The target was UDP-4-amino-4,6-dideoxy-N-acetyl-beta-L-altrosamine N-acetyltransferase from Actinomycetes.

Target sequence: MLRPAREADKEVVRLWRNHPQVRAVSLTRDEITPQMHDAWWDAVQSDDTRQVLIYVRHGVRSGVVNFFDIDHKRRSAMWGYYLDNEGLELRGETLPAWIEIQRQAVKYADAELALDTLSGEVLDQNAAVRRMNRRNGFEEIDTQEREIDGTTVIVHTIRRTHPSATRQS

Starting minibinder sequence: DEEEREDVEDMAILFLEKNGFYEAFSSLSDEKKREVYRFFYSLFDELGSLDKLDRFLSQFLDRFFSYFFSL

The predicted pose of the binder on its target:
Amino acid sequence: MLRPAREADKEVVRLWRNHPQVRAVSLTRDEITPQMHDAWWDAVQSDDTRQVLIYVRHGVRSGVVNFFDIDHKRRSAMWGYYLDNEGLELRGETLPAWIEIQRQAVKYADAELALDTLSGEVLDQNAAVRRMNRRNGFEEIDTQEREIDGTTVIVHTIRRTHPSATRQS
Amino acid sequence: DEEEREDVEDMAILFLEKNGFYEAFSSLSDEKKREVYRFFYSLFDELGSLDKLDRFLSQFLDRFFSYFFSL
């Protein structure tokens, strides 16, 4: 399930984001310092274009879903997510959690945020995520090269249009 | 059902990526790829959940890759 992040979640959000496996697939690979995180956390609290949610699996905090660039007039947003890789590995739940968090984030965007479009970015190398994106109704609408920490990577822009929005538009 | 089949396939691809064998899998014929998926389906049917499947696969890593990829 997804719930709003609370003050008690602040530090675990930073620690999970700094996991090497999360950093390796992120567009920003730098380590997040406590100072950087404090500034970001405070900014999110007063910004209605951003939401931070905690993914809870079997009663245990297990990941983060971020929505950003929320445009309430256009009913659109960007999204991203990451897992508590270490905790999920210890419980033997990493792979099922990866499938569930994406599905729940899409359902949240549709039902709770009432979005017509949800957009994001995915590295070309993330084959399983790209496969799951397609199964959850995302299309890869653009492809570009980017430099991340001096490495050239291929990034796909993805977009999902809510089925009701497609029929109404 | 069809959603469960898709979940099992997604889990198969995640497992292959995590363990560095997605490129080898991608090079397989369509028949061989279906054989890999059938192996995952059979395990899922026997184990009854994706959680149990994940835990089981972690213990069978070397045997799985030797069987399907001649490693």

All structures and outcomes below reflect computational predictions of the interface, not laboratory measurements.

Once D10S was introduced, the binder was predicted to bind more weakly than the starting design. In helix 1, D10 had rested against target I99 and M132 and formed salt bridges with R131 and R135. Serine lacks the charge to pair with these arginines, a plausible cause, although the candidate could not be placed reliably.

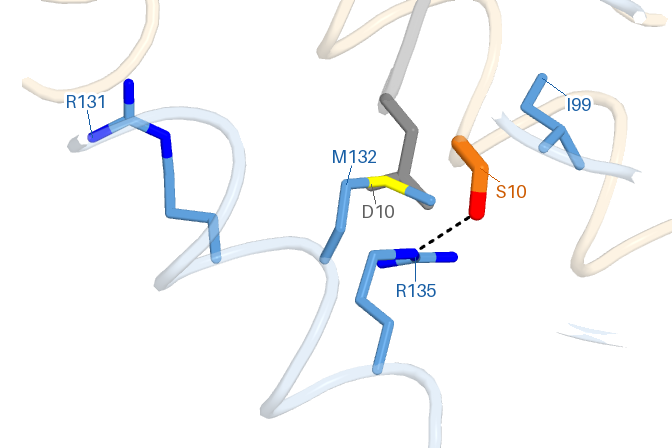
D10S near target I99, R131, M132 and R135, with the old side chain gray, the new one orange and target residues blue. The close-ups each come from a single predicted structure, whose polar contacts are dashed; the text counts only contacts that most of the models share.

Introduced into the starting design, E17R gave a predicted affinity that was severely compromised. Binder E17 had lain against target N126, A127 and A128, hydrogen bonding to the alanines' backbone. No dependable binding mode emerged, perhaps because arginine is longer and brings positive charge near target R131.

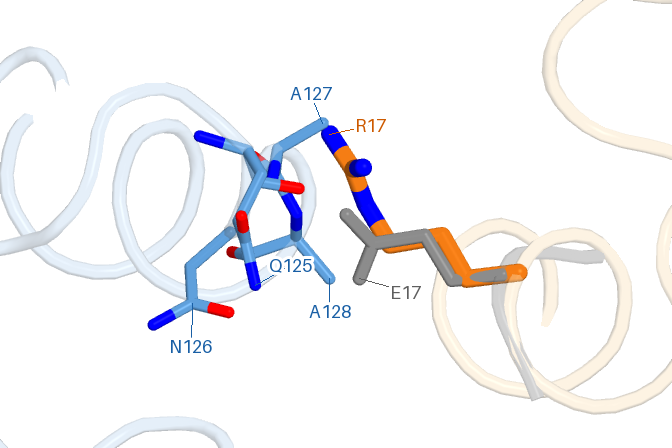
E17R laid onto the earlier design's pose, beside target Q125, N126, A127 and A128.

The I13F+L14I+E17V candidate was likely to bind about as well as the starting design, which was retained. F13 kept target R131 but lost A128, I14 exchanged target I99 for L95, and V17 touched target A127 without the former hydrogen bonds. Target R131 lost its salt bridge to binder E9 but gained a hydrogen bond from binder Y37, so gains may have offset losses.

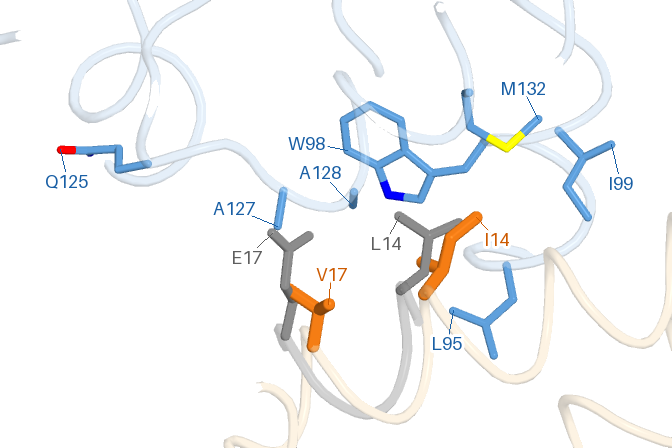
L14I and E17V among target L95, W98, I99, A127, A128 and M132.

When K18E was modeled, the complex was strongly destabilized. K18, in binder helix 1, had formed a salt bridge with target E89. Reversing its charge presumably turned attraction into repulsion, and the binder's position became uncertain.

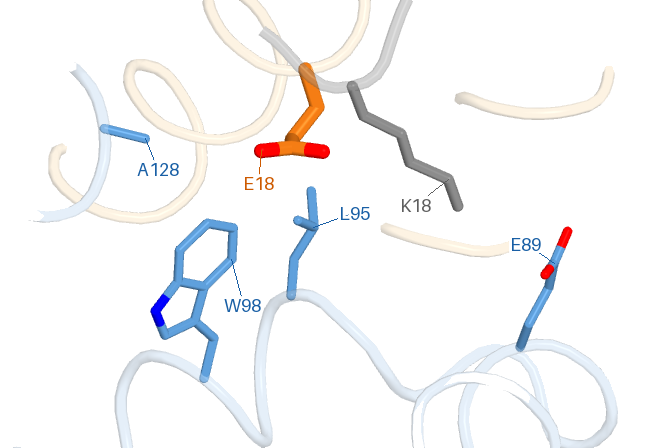
K18E with target E89, L95, W98 and A128.

Once I13M+L14I+L50K was introduced, predicted binding became neither tighter nor weaker, and the starting design remained the best design so far. M13 preserved the contacts with target A128 and R131, while I14 again traded target I99 for L95. In helix 4, K50 still touched target P96, despite the like charge of R103 nearby. Binder D7 now reached target I99, and binder D54 gained contacts with target G92 and the E93 backbone, without net benefit.

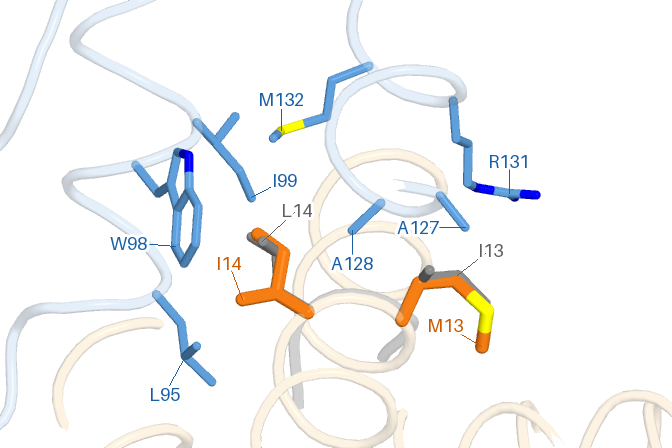
L14I and I13M beside target L95, W98, I99, A128, R131 and M132.

Introduced alone, L14I sharply reduced the predicted affinity. Binder L14 had occupied a hydrophobic patch formed by target W98, I99, A128 and M132, and the candidate had no reliable placement. Isoleucine branches closer to the backbone and may fit less well there. Its earlier companion substitutions apparently compensated, though the contacts did not establish how.

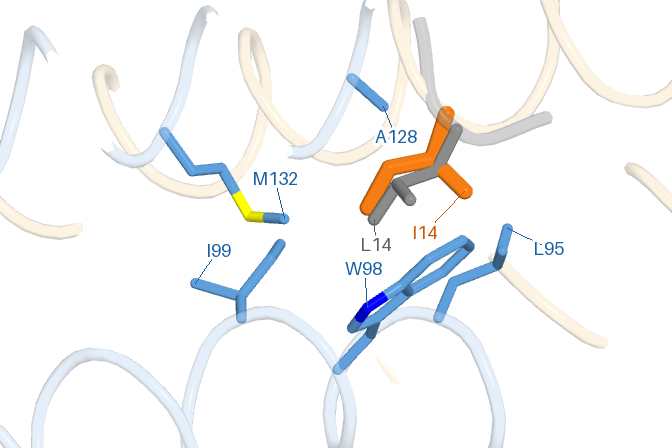
L14I amid target L95, W98, I99, A128 and M132.

The D10N+Y37V+L50F candidate was likely to bind far less avidly than the best design so far. D10N removed the charge that paired with target R131 and R135, Y37V shortened a helix 3 residue that only grazed R131, and L50F enlarged the side chain at target P96. The lost charge echoed D10S, but with simultaneous changes and an uncertain complex, no single cause could be assigned.

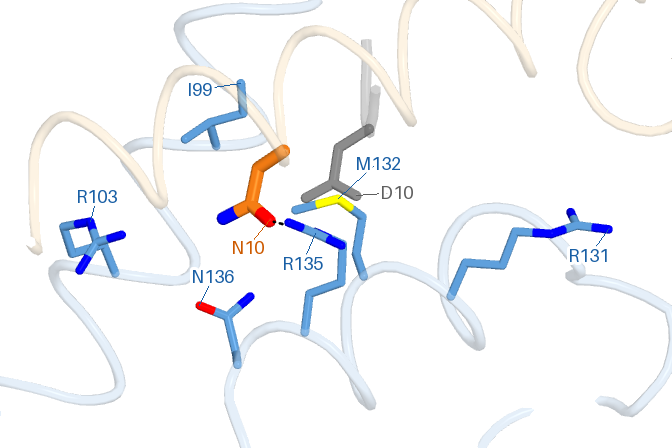
D10N with target I99, R103, R131, M132 and R135.

When I13V+Y37F+L50K was modeled, the complex was greatly stabilized, and this candidate became the best design so far. V13 still met target A128 and R131, F37 still only brushed R131, and K50 lay against target P96, near R103. Binder M11 gained contact with target I99. The smaller valine may have let helix 1 settle more closely, but such modest changes neither explained the size of the gain nor identified its source.

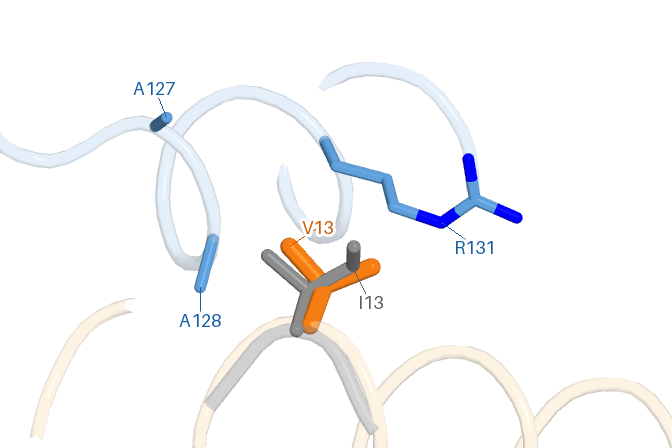
I13V facing target A127, A128 and R131.

Once E6D+L14I+E17D was added to this new background, the binder was predicted to bind more weakly. D6 retained the salt bridge to target R135, I14 kept the hydrophobic patch and added target L95, and binder K18 reached target W98. The shorter D17 held target A128 but lost N126 and A127. Either that reduced reach or the branching of I14 could have contributed.

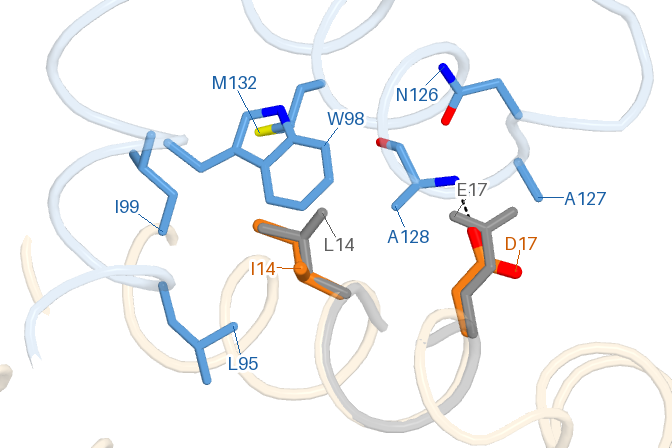
L14I and E17D near target L95, W98, I99, N126, A127 and A128.

Introduced into the binder, E3Q+M11Q+D54N gave a computed affinity that was heavily compromised. E3 had paired with target R103, M11 had covered target L95 and I99, and D54 had hydrogen bonded to the backbone of target T94 and L95. No convincing complex remained. Losing the salt bridge or placing a polar amide on hydrophobic surface may have been costly, but this candidate could not separate the effects.

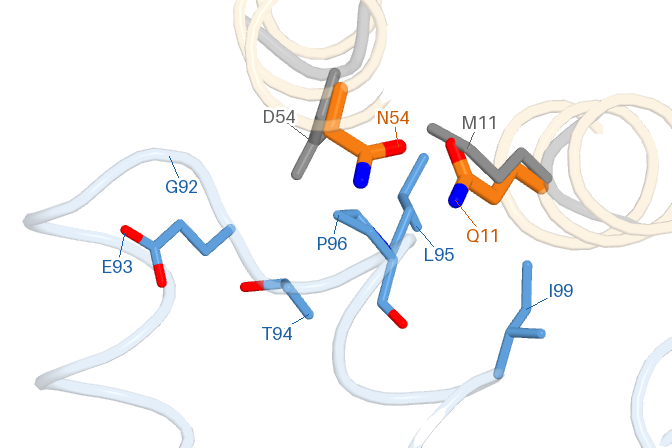
D54N and M11Q laid onto the earlier design's pose, with target G92, T94, L95, P96 and I99.

The L14T candidate was expected to bind much less avidly than the best design so far. Threonine is smaller and more polar than leucine, and probably could not fill the space among target W98, I99, A128 and M132. The binder's orientation was left unresolved.

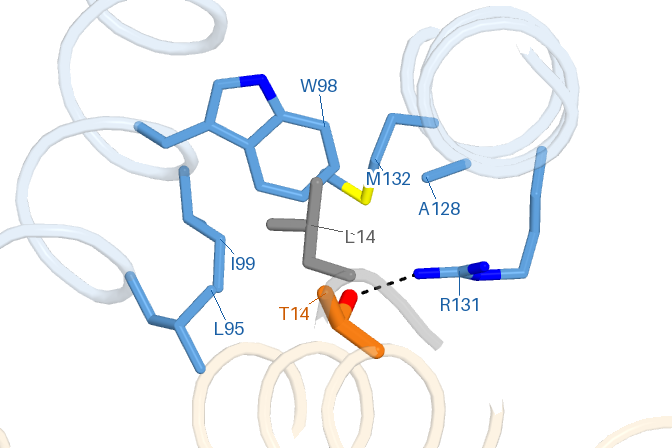
L14T surrounded by target L95, W98, I99, A128 and M132.

When E9Q+V13I+R55N was modeled, the complex was markedly destabilized. Q9 made a hydrogen bond to target R131 in place of a salt bridge, and I13 touched target A128 but no longer R131. In helix 4, N55 lost the salt bridge to target E93 and the hydrogen bond to the R91 backbone, scarcely reaching G92. Weaker charge pairing was a plausible cause, although reversing I13V may also have mattered.

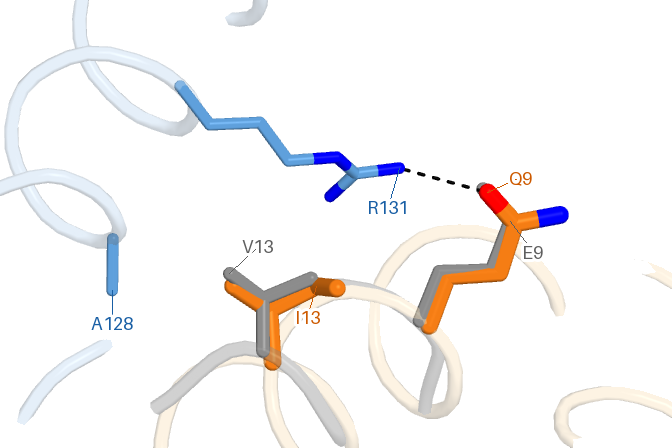
V13I and E9Q beside target A128 and R131.

Once D54N was introduced alone, the binder was predicted to bind more tightly, and the substitution was carried forward. N54 kept its packing against target L95 and P96 and its hydrogen bond to the L95 backbone, while its other backbone partner switched from T94 to G92. Unlike aspartate, asparagine can donate as well as accept hydrogen bonds, which may suit this exposed backbone. The earlier loss with E3Q+M11Q+D54N therefore probably involved E3Q, M11Q or both.

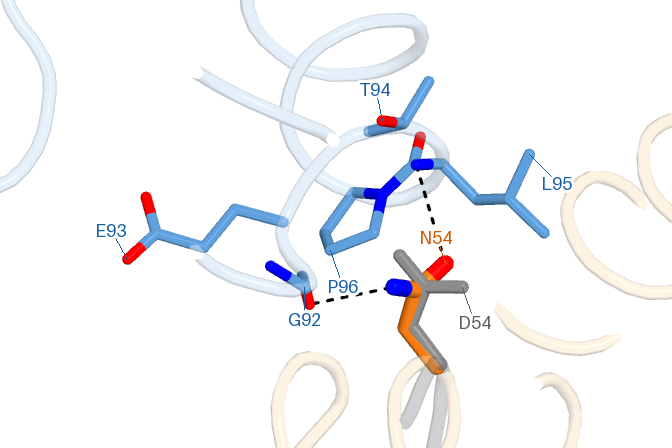
D54N alongside target G92, E93, T94, L95 and P96.

Introduced at the same position, N54L left the predicted affinity badly compromised. A leucine side chain cannot hydrogen bond to the backbone of target G92 and L95, and no trustworthy arrangement was found. Hydrophobic contact alone seemed insufficient here.

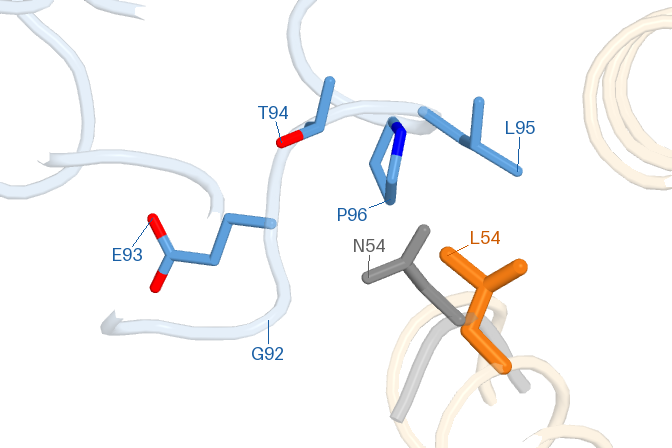
N54L alongside target G92, E93, T94, L95 and P96.

The L14Y candidate was likely to bind far less avidly than the best design so far. Whereas L14 had contacted target L95, W98, I99, A128 and M132, tyrosine retained only L95, and binder R55 lost its salt bridge to target E93. The ring was probably too bulky for the patch and displaced the binder.

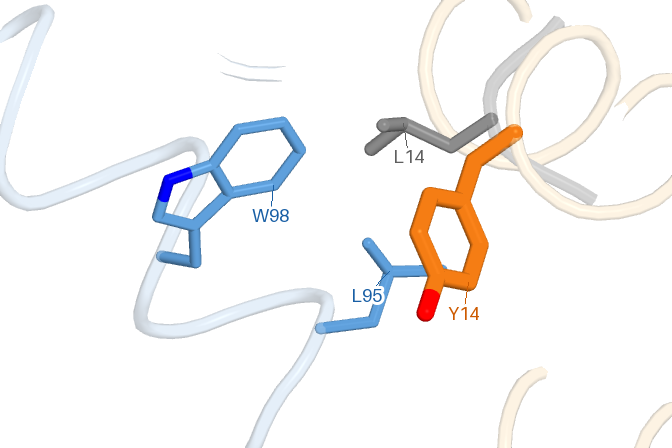
L14Y with target L95 and W98, the old binder laid onto the new pose.

When E6D+V13A+D51P was modeled, the complex was severely destabilized. E6 had paired with target R135, V13 had touched target A128 and R131, and D51 had formed a salt bridge with target R57 and a hydrogen bond with target H58. Proline would forfeit the latter interactions and might distort helix 4, while alanine offers less packing surface. The candidate could not be positioned with confidence, and the causes remained entangled.

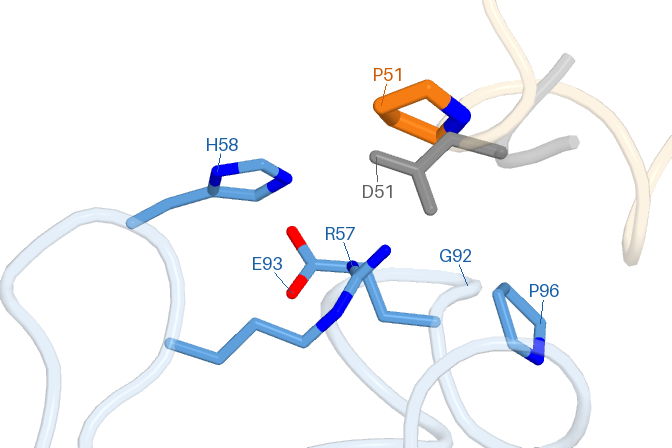
D51P laid onto the earlier design's pose, near target R57, H58, E93 and P96.

Once E17Q+N19H+Y41L was introduced, predicted binding became tighter, and the substitutions were kept. Q17 preserved the hydrogen bonds to the backbone of target A127 and A128, added one to N126, and shifted its packing from A127 to A128. Target R135 gained a backbone hydrogen bond with binder E3 but lost its packing against binder D10. Binder positions 19 and 41 made no persistent target contact before or after. The glutamine amide offered the most direct explanation, although indirect effects of H19 and L41 could not be excluded.

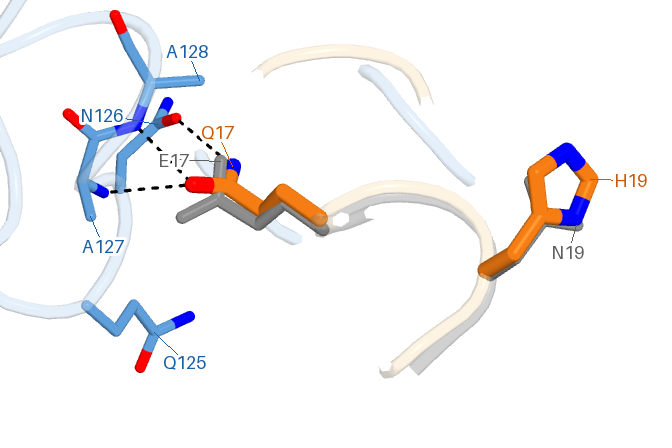
E17Q and N19H with target Q125, N126, A127 and A128.

The best design overall carried I13V+E17Q+N19H+Y37F+Y41L+L50K+D54N. Its interface was modeled with confidence, and it was predicted to bind far better than the starting design.

Final sequence: DEEEREDVEDMAVLFLQKHGFYEAFSSLSDEKKREVFRFFLSLFDELGSKDKLNRFLSQFLDRFFSYFFSL

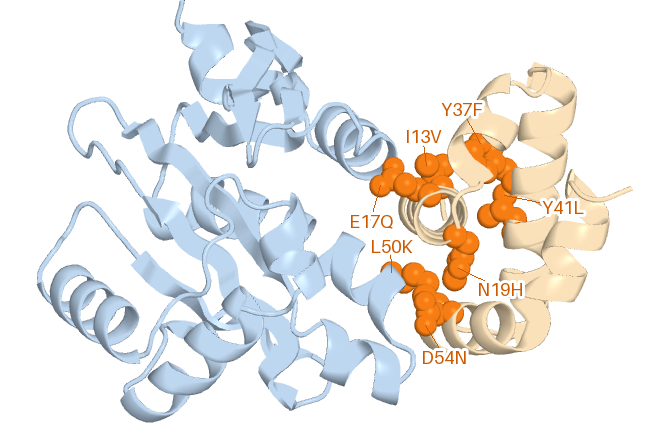
The whole final complex, with the target pale blue, the binder pale orange and side chains that differ from the start as orange spheres.

Taken together, the predictions favored a binder that engaged this target through helices 1 and 4. In helix 1, acidic residues at positions 3, 6, 7, 9 and 10 faced target R103, R131 and R135, with the clearest evidence for D10, while K18 complemented target E89. Binder M11, L14 and F15 covered the hydrophobic surface around target L95, W98, I99 and M132, with leucine preferred at position 14. Valine at 13 and glutamine at 17 were favored, like F37 and K50, but only within combinations. In helix 4, the preferred arrangement set N54 against the backbone of target G92 and L95, with D51 paired to target R57 and R55 to target E93. The predictions argued against removing the charge at binder position 10, reversing it at 17 or 18, placing a beta-branched residue or tyrosine at 14, and exchanging the amide at 54 for a purely hydrophobic side chain.